Reshaping a minibinder against CcmL

The starting design was an 85-residue minibinder modelled against CcmL, a carbon dioxide concentrating mechanism protein from Gammaproteobacteria.

Target sequence: MILAKVVGHVVATQKCDELRGSNLLLICKLDDQQQPMQNQTWVAIDSVGAGMHDIVLAEEYLALNKDRYRAMSVVAIVENVFRDA

Starting design: QRVVRAPGLTVTQWRKGGPAVHARIEKQDPAAFRRYFESLGFTEEEIASAAAARRKFRELAERLPEGAELFEFDMSEEVRRAILQ

Structure prediction before any mutation:
């Protein structure tokens, strides 16, 4: 599971069967200062209706990893992020 | 796809050395959270009981490898029931 930000949408002209009809997002993992991490971007299946710039929780979607591409599922929308005292 | 509001659901991102980040959750997918808890070795009783869940997360946090992340959820009874359905 990762904390990430929606940085784009994916519109593919051809999808594999598992992705057909799904909303696809580009998400980028966030560091402890909520900054996007370099080279930490995935395609994610949206199950919660996340929008551009939303902060989300994403979980690895193992059914799509057989092709050595990591696919994620957006499983929660974050309202706000904070650091504890 | 079943997406529900998650009032009173918060998450703490743990690393070796303690908590780093907290987030409040607006919406979540209970089935995805069920899979996450199962991947961590939670029983249904450990999901259903706040005290049992807290003990399980403490055990996991104590054994957390360097560079690994653990997401601990503070869940209401409503959220726990949604996950167990």
């Amino acid at each position: 599971m990762i904390l990430a930000k929606v940085v784009g949408h994916v519109v593919a002209t051809q999808k594999c069967d598992e992705l057909r009809g799904s909303n696809l997002l580009l998400i980028c993992k966030l560091d402890d200062q909520q900054q996007p991490m370099q080279n930490q971007t995935w395609v994610a299946i949206d199950s919660v209706g996340a929008g551009m710039h939303d902060i989300v929780l994403a979980e690895e979607y193992l059914a799509l990893n057989k092709d050595r591409y990591r696919a994620m599922s957006v499983v929660a929308i974050v309202e706000n992020v904070f650091r504890d005292a | 796809q079943r997406v529900v509001r998650a009032p009173g659901l918060t998450v703490t991102q743990w690393r070796k050395g303690g908590p780093a980040v907290h987030a409040r959750i607006e919406k979540q997918d209970p089935a995805a959270f069920r899979r996450y808890f199962e991947s961590l070795g939670f029983t249904e009783e450990e999901i259903a009981s706040a005290a049992a869940a807290r003990r399980k997360f403490r055990e996991l946090a104590e054994r957390l490898p360097e560079g690994a992340e653990l997401f601990e959820f503070d869940m209401s009874e409503e959220v726990r029931r949604a996950i167990l359905q």

The binder's second strand lay alongside the target, making backbone hydrogen bonds with target residues between Val75 and Phe82. Its first helix and third strand covered the target's Met1, while its Arg15 and Glu69 formed salt bridges with the target's Asp32 and Lys29, respectively.

All structures and binding effects described here were computed, not measured. A script chose replacements in the binder, and each variant was built on and compared with the incumbent, the best design up to that point.

1. Ala23→Gln + Arg24→Ile + Ile25→Val altered the pairing strand, where Ala23 touched the target's Val78, Arg24 made backbone bonds with its Glu79 and Asn80, and Ile25 met its Leu57, Ala76 and Val78. The modelled interaction got weaker. No reliable binding position emerged, and the responsible replacement could not be singled out.

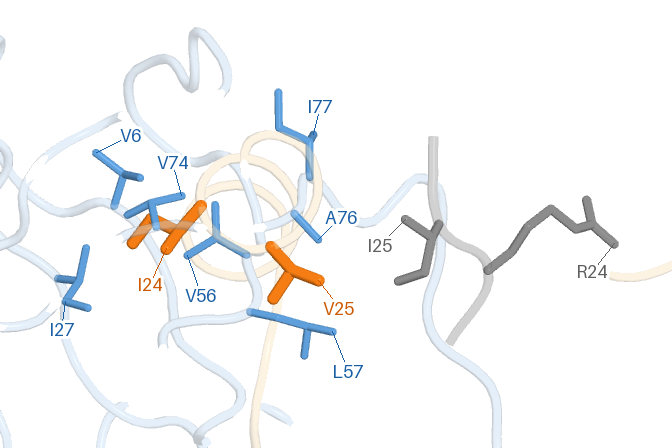
Ile25→Val and Arg24→Ile overlaid on the incumbent's pose near target Leu57, Ala76 and Ile77, with old side chains gray, new ones orange and target residues blue. Here and below, any dashes link polar atoms that lie close in one sampled model; the description keeps to bonds found in a majority of the models.

2. Ala23→Trp put a large indole in place of the methyl group resting on the target's Val78. This was predicted to diminish binding. The variant could not be placed with confidence, perhaps because the space beside the paired strands suited only a small side chain.

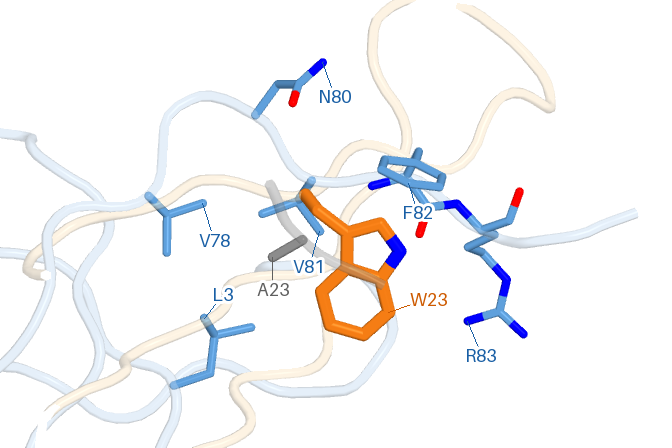
Ala23→Trp overlaid on the incumbent's pose near target Val78, Val81 and Phe82.

3. Phe71→Pro removed a third-strand ring that lay against the target's Met1, Ile2 and Leu57. The variant was predicted to bind far worse, with no dependable pose. Proline probably gave up hydrophobic contact and, lacking a backbone NH, may also have disrupted the binder's sheet.

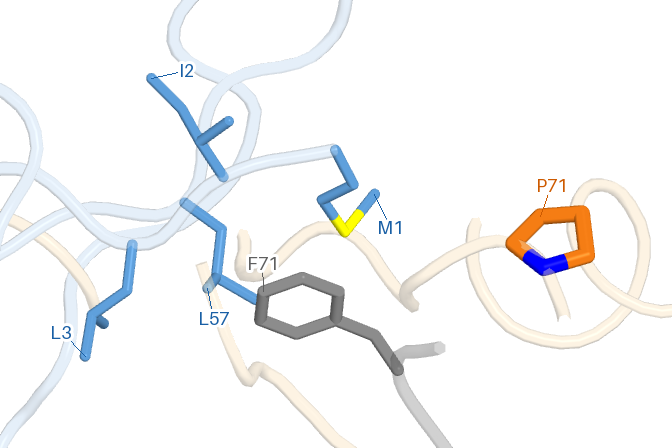
Phe71→Pro overlaid on the incumbent's pose beside target Met1, Ile2, Leu3 and Leu57.

4. Gln1→Thr + Arg24→Asn + Phe71→Met + Phe73→Tyr spanned the interface. Gln1 grazed the target's Ser47, Arg24 paired with its Glu79 and Asn80, and both phenylalanines touched its Met1. The modelled interaction became much weaker and the pose uncertain. Disturbing the aromatic cover over Met1 was one plausible cause among several.

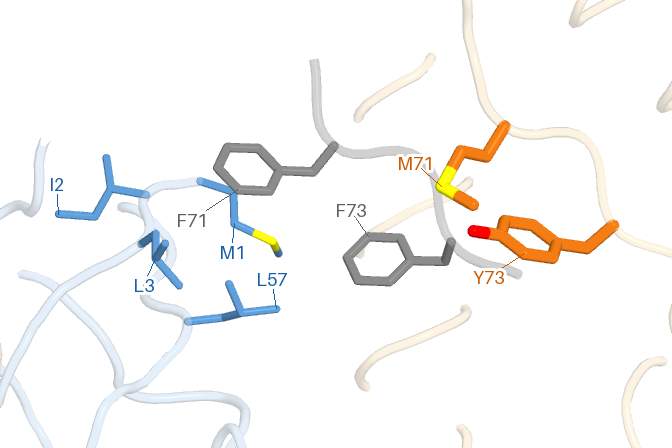
Phe71→Met and Phe73→Tyr overlaid on the incumbent's pose near target Met1, Ile2 and Leu57.

5. His22→Asn changed a residue that made a backbone bond with the target's Phe82 and leaned against its Phe82, Arg83 and Asp84. Predicted binding was worse, and no convincing complex formed. Asparagine could in principle make the same backbone bond, which suggested that the imidazole ring itself contributed.

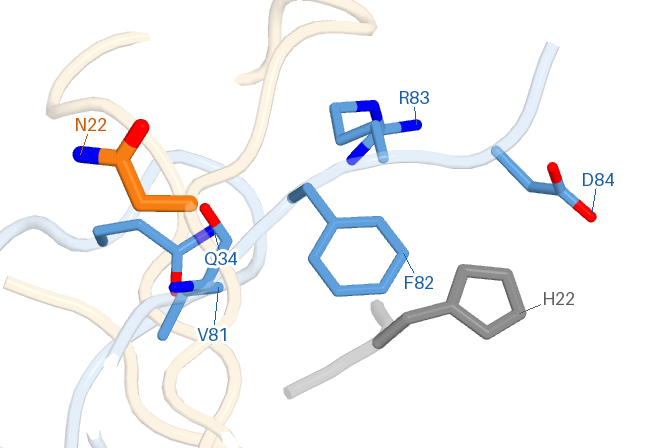
His22→Asn overlaid on the incumbent's pose near target Phe82, Arg83 and Asp84.

6. Val21→Tyr + Ala23→Ser + Ile25→Met replaced alternating strand residues. Val21 brushed the target around Val81, Ala23 met its Val78, and Ile25 met its Leu57, Ala76 and Val78. The set was predicted to diminish binding sharply and left the placement unresolved. Losing two β-branched residues, which favor strands, may have contributed.

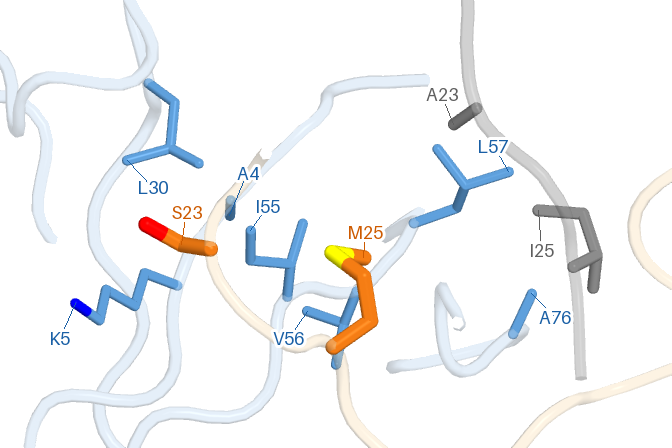
Ile25→Met and Ala23→Ser overlaid on the incumbent's pose near target Val56, Leu57 and Ala76.

7. Phe33→Tyr added a hydroxyl to a first-helix ring touching the target's Val75 and Ala76. The modelled interaction got much stronger, and this variant became the incumbent. Tyr33 retained only the Val75 contact, while the binder's Lys27 gained contact with the target's Ile77, and its Arg35 with Leu62. No hydrogen bond from the hydroxyl to the target appeared, so the benefit may have come indirectly, through a shift in seating.

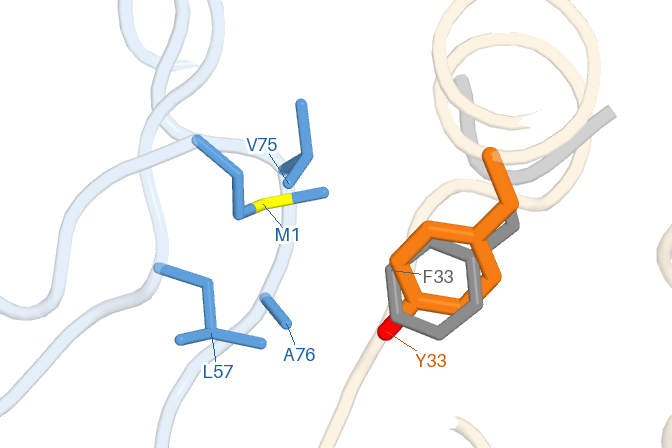
Phe33→Tyr with target Met1, Leu57, Val75 and Ala76.

8. Val21→Leu + Glu26→Asp + Tyr36→Leu + Ser39→Glu involved both strand and helix. Glu26 paired with the target's Ile77 and touched its Glu79, Tyr36 met its Met1 and Glu59, Val21 made glancing contacts, and Ser39 had no steady partner. The variant was predicted to bind much worse, without a trustworthy pose. Shortening residue 26 or losing the ring at 36 could each have been responsible.

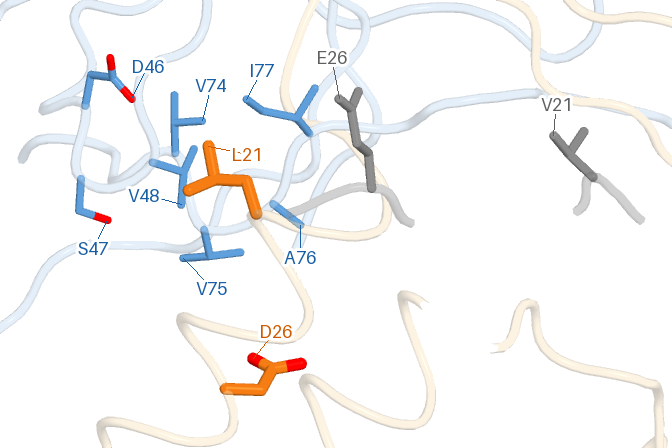
Val21→Leu and Glu26→Asp overlaid on the incumbent's pose, with target Val75, Ala76 and Ile77 among the residues drawn.

9. Phe73→Trp enlarged a ring resting on the target's Met1. Predicted binding fell steeply, and the binder no longer had a well-defined position. Together with the tyrosine in variant 4, this suggested a site with little tolerance for a larger or more polar ring.

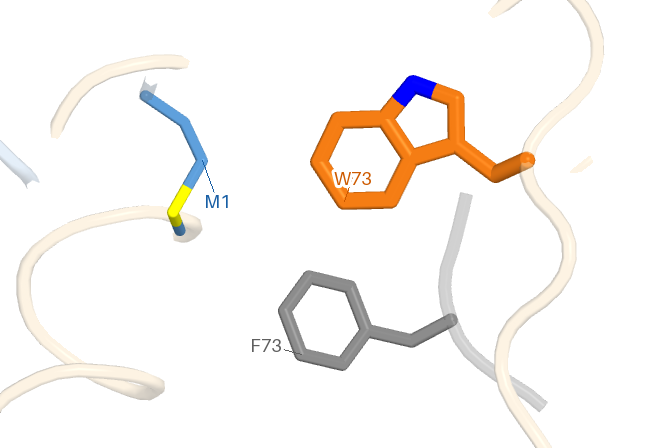
Phe73→Trp overlaid on the incumbent's pose beside target Met1.

10. Val21→Tyr + His22→Ser + Arg24→Phe + Lys27→Phe rewrote much of the pairing strand. Val21 touched the target lightly, His22 hydrogen-bonded to its Phe82 and Asp84, Arg24 to its Glu79 and Asn80, and Lys27 to its Ile77. The modelled interaction was far weaker, with no credible pose. Losing the histidine ring was a suspect, given variant 5, though the added aromatics may also have fitted poorly.

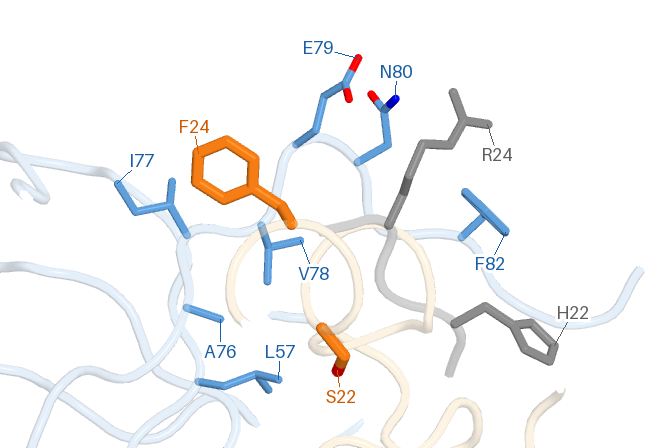
His22→Ser and Arg24→Phe overlaid on the incumbent's pose near target Glu79, Asn80 and Phe82.

11. Val3→Pro + Gly18→Arg + Ala20→Pro changed loop residues. Val3 touched the target's Val48, Gly18 had no lasting contact, and Ala20 skimmed its Phe82, Arg83 and Asp84. The combination was predicted to boost binding and was carried forward. Pro3 kept the Val48 contact, Pro20 remained peripheral, and Arg18 formed a salt bridge with the target's Asp32. That charge pair and stiffer loops were both plausible contributors.

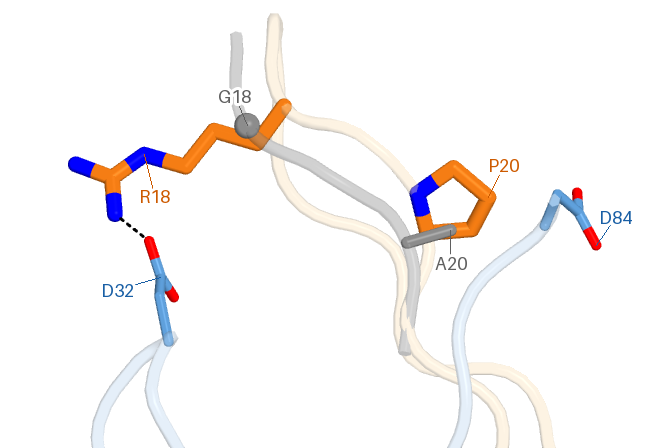
Ala20→Pro and Gly18→Arg with target Asp32 and Asp84.

12. Gln28→Phe + Asp74→Asn + Glu78→Ala altered one residue touching the target's Ala76 and two without steady target contacts. Predicted binding was essentially unchanged, so the incumbent stayed. Phe28 still met Ala76, the binder's Tyr33 shifted from the target's Val75 to Ala76, and its Arg35 gained a salt bridge with the target's Glu59. Meanwhile, binder Tyr36 lost target Glu59 and binder Phe71 lost target Leu3, so gains and losses may have cancelled.

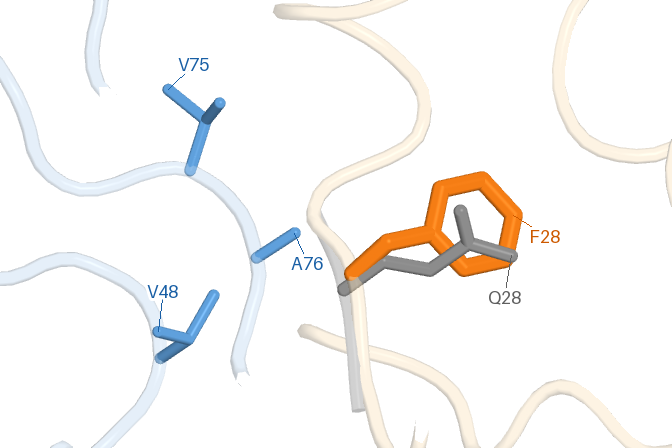
Gln28→Phe with target Val48, Val75 and Ala76.

13. Glu26→Ser shortened a residue that paired with the backbone of the target's Ile77 and lay against its Glu79. The variant was predicted to bind far worse and could not be positioned reliably. Since the set containing Asp26 also fared poorly, side-chain length may have mattered more than charge alone.

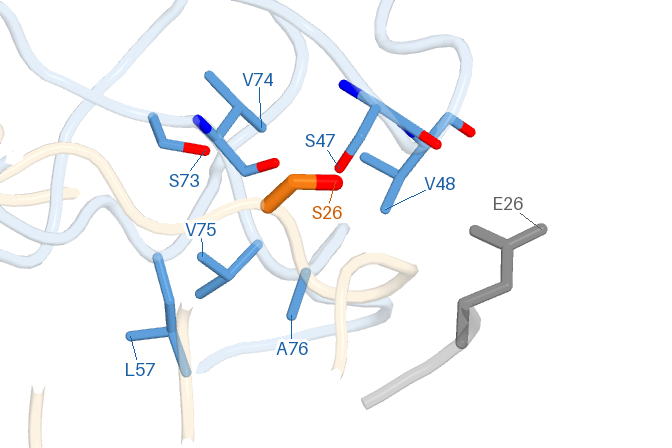
Glu26→Ser overlaid on the incumbent's pose, with target Val48, Val75 and Ala76 among the residues drawn.

14. Val11→Leu + Lys27→Arg + Arg35→Glu changed separate contact points. Val11 met the target's Leu57, Lys27 its Ile77 and Val48, and Arg35 its Glu60, Tyr61 and Leu62, with hydrogen bonds to the Val48 and Glu60 backbones, respectively. The modelled interaction weakened greatly. Leu11 kept its contact and binder Phe73 also reached Leu57, but Arg27 lost Val48, and Glu35 only grazed Glu60 and Leu62. The lost hydrogen bonds and a negative charge near the target's glutamates were likely costs.

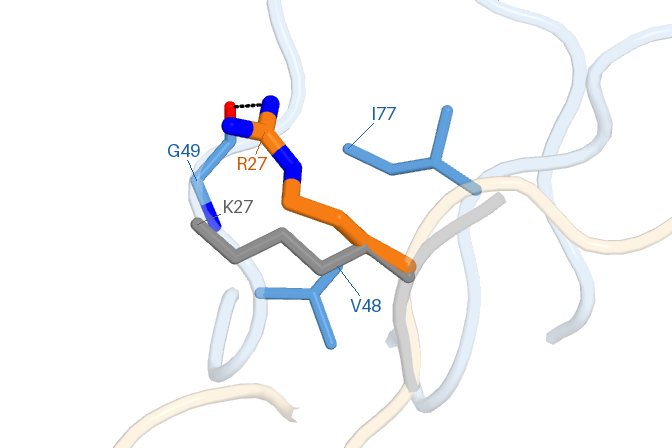
Lys27→Arg with target Val48, Gly49 and Ile77.

15. His22→Met + Asp29→Tyr + Tyr36→Ile replaced residues at both ends of the pairing strand and in the helix. His22 hydrogen-bonded to the target's Phe82 and Asp84, Asp29 to its Ser47 and Val75, and Tyr36 touched its Met1 and Glu59. A large drop in binding was predicted, and no firm pose remained. Loss of polar anchors or of the tyrosine ring could have explained it.

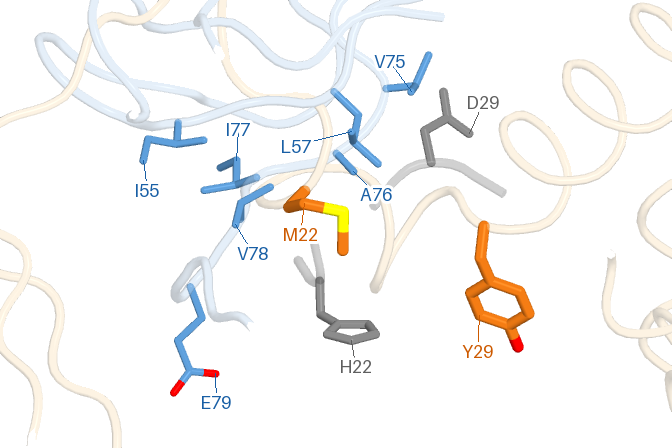
His22→Met and Asp29→Tyr overlaid on the incumbent's pose near target Val75, Ile77 and Glu79.

16. Pro7→Leu + Gln28→Phe + Asp29→Glu + Tyr33→Phe included a return to the original ring at 33. Pro7 had no steady partner, Gln28 met the target's Ala76, Asp29 bonded to its Ser47 and Val75, and Tyr33 touched its Val75. The variant was predicted to bind better and became the incumbent. Glu29 preserved the hydrogen bonds, both new phenylalanines met Ala76, and Leu7 remained uninvolved. Binder Arg15 gained contact with target Asp32 and binder Arg35 formed a salt bridge with target Glu59, which binder Tyr36 no longer touched. No single replacement could take the credit, but the hydroxyl at 33 was evidently dispensable in this setting.

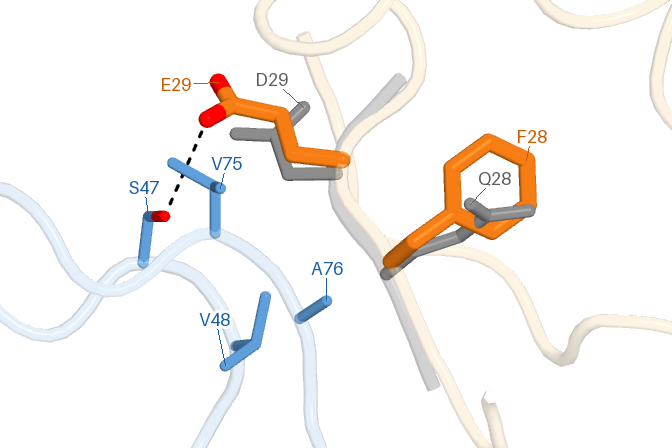
Asp29→Glu and Gln28→Phe with target Ser47, Val48, Val75 and Ala76.

Variant 16 was the best design overall, with a confidently modelled interface, and was predicted to bind far better than the start. It carried Val3→Pro + Pro7→Leu + Gly18→Arg + Ala20→Pro + Gln28→Phe + Asp29→Glu.

Final design: QRPVRALGLTVTQWRKGRPPVHARIEKFEPAAFRRYFESLGFTEEEIASAAAARRKFRELAERLPEGAELFEFDMSEEVRRAILQ

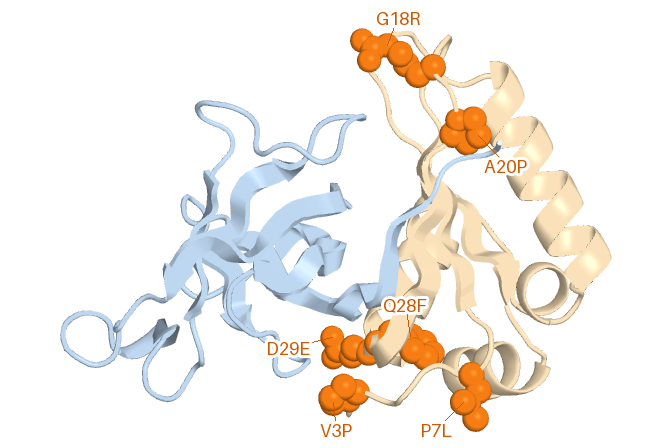
The final complex, with the target pale blue, the binder pale orange and side chains that differ from the start as orange spheres.

The predictions favored a binder whose residues 22 to 29 paired with the target's Val75 to Phe82 stretch. Along that strand, single replacements supported histidine at 22, a small alanine at 23 and a long glutamate at 26. Ile25, Lys27 and an acidic residue at 29 able to bond with the target's Ser47 also featured in every incumbent, though none was tested alone.

Beside the strand, the predictions favored phenylalanines at binder positions 71 and 73 over the target's Met1, with Tyr36 alongside. Either tyrosine or phenylalanine served at 33, depending on the surrounding sequence. Arginines at 18 and 35 complemented the target's Asp32 and Glu59, although the evidence for both came from combined replacements.

The predictions argued against bulk at 23 or 73, proline at 71, a short side chain at 26 and, less directly, a negative charge at 35. Every variant that altered binder positions 21 to 27 was predicted to bind worse, while the gains came from changes to the loops, the far end of the strand and the adjoining helix.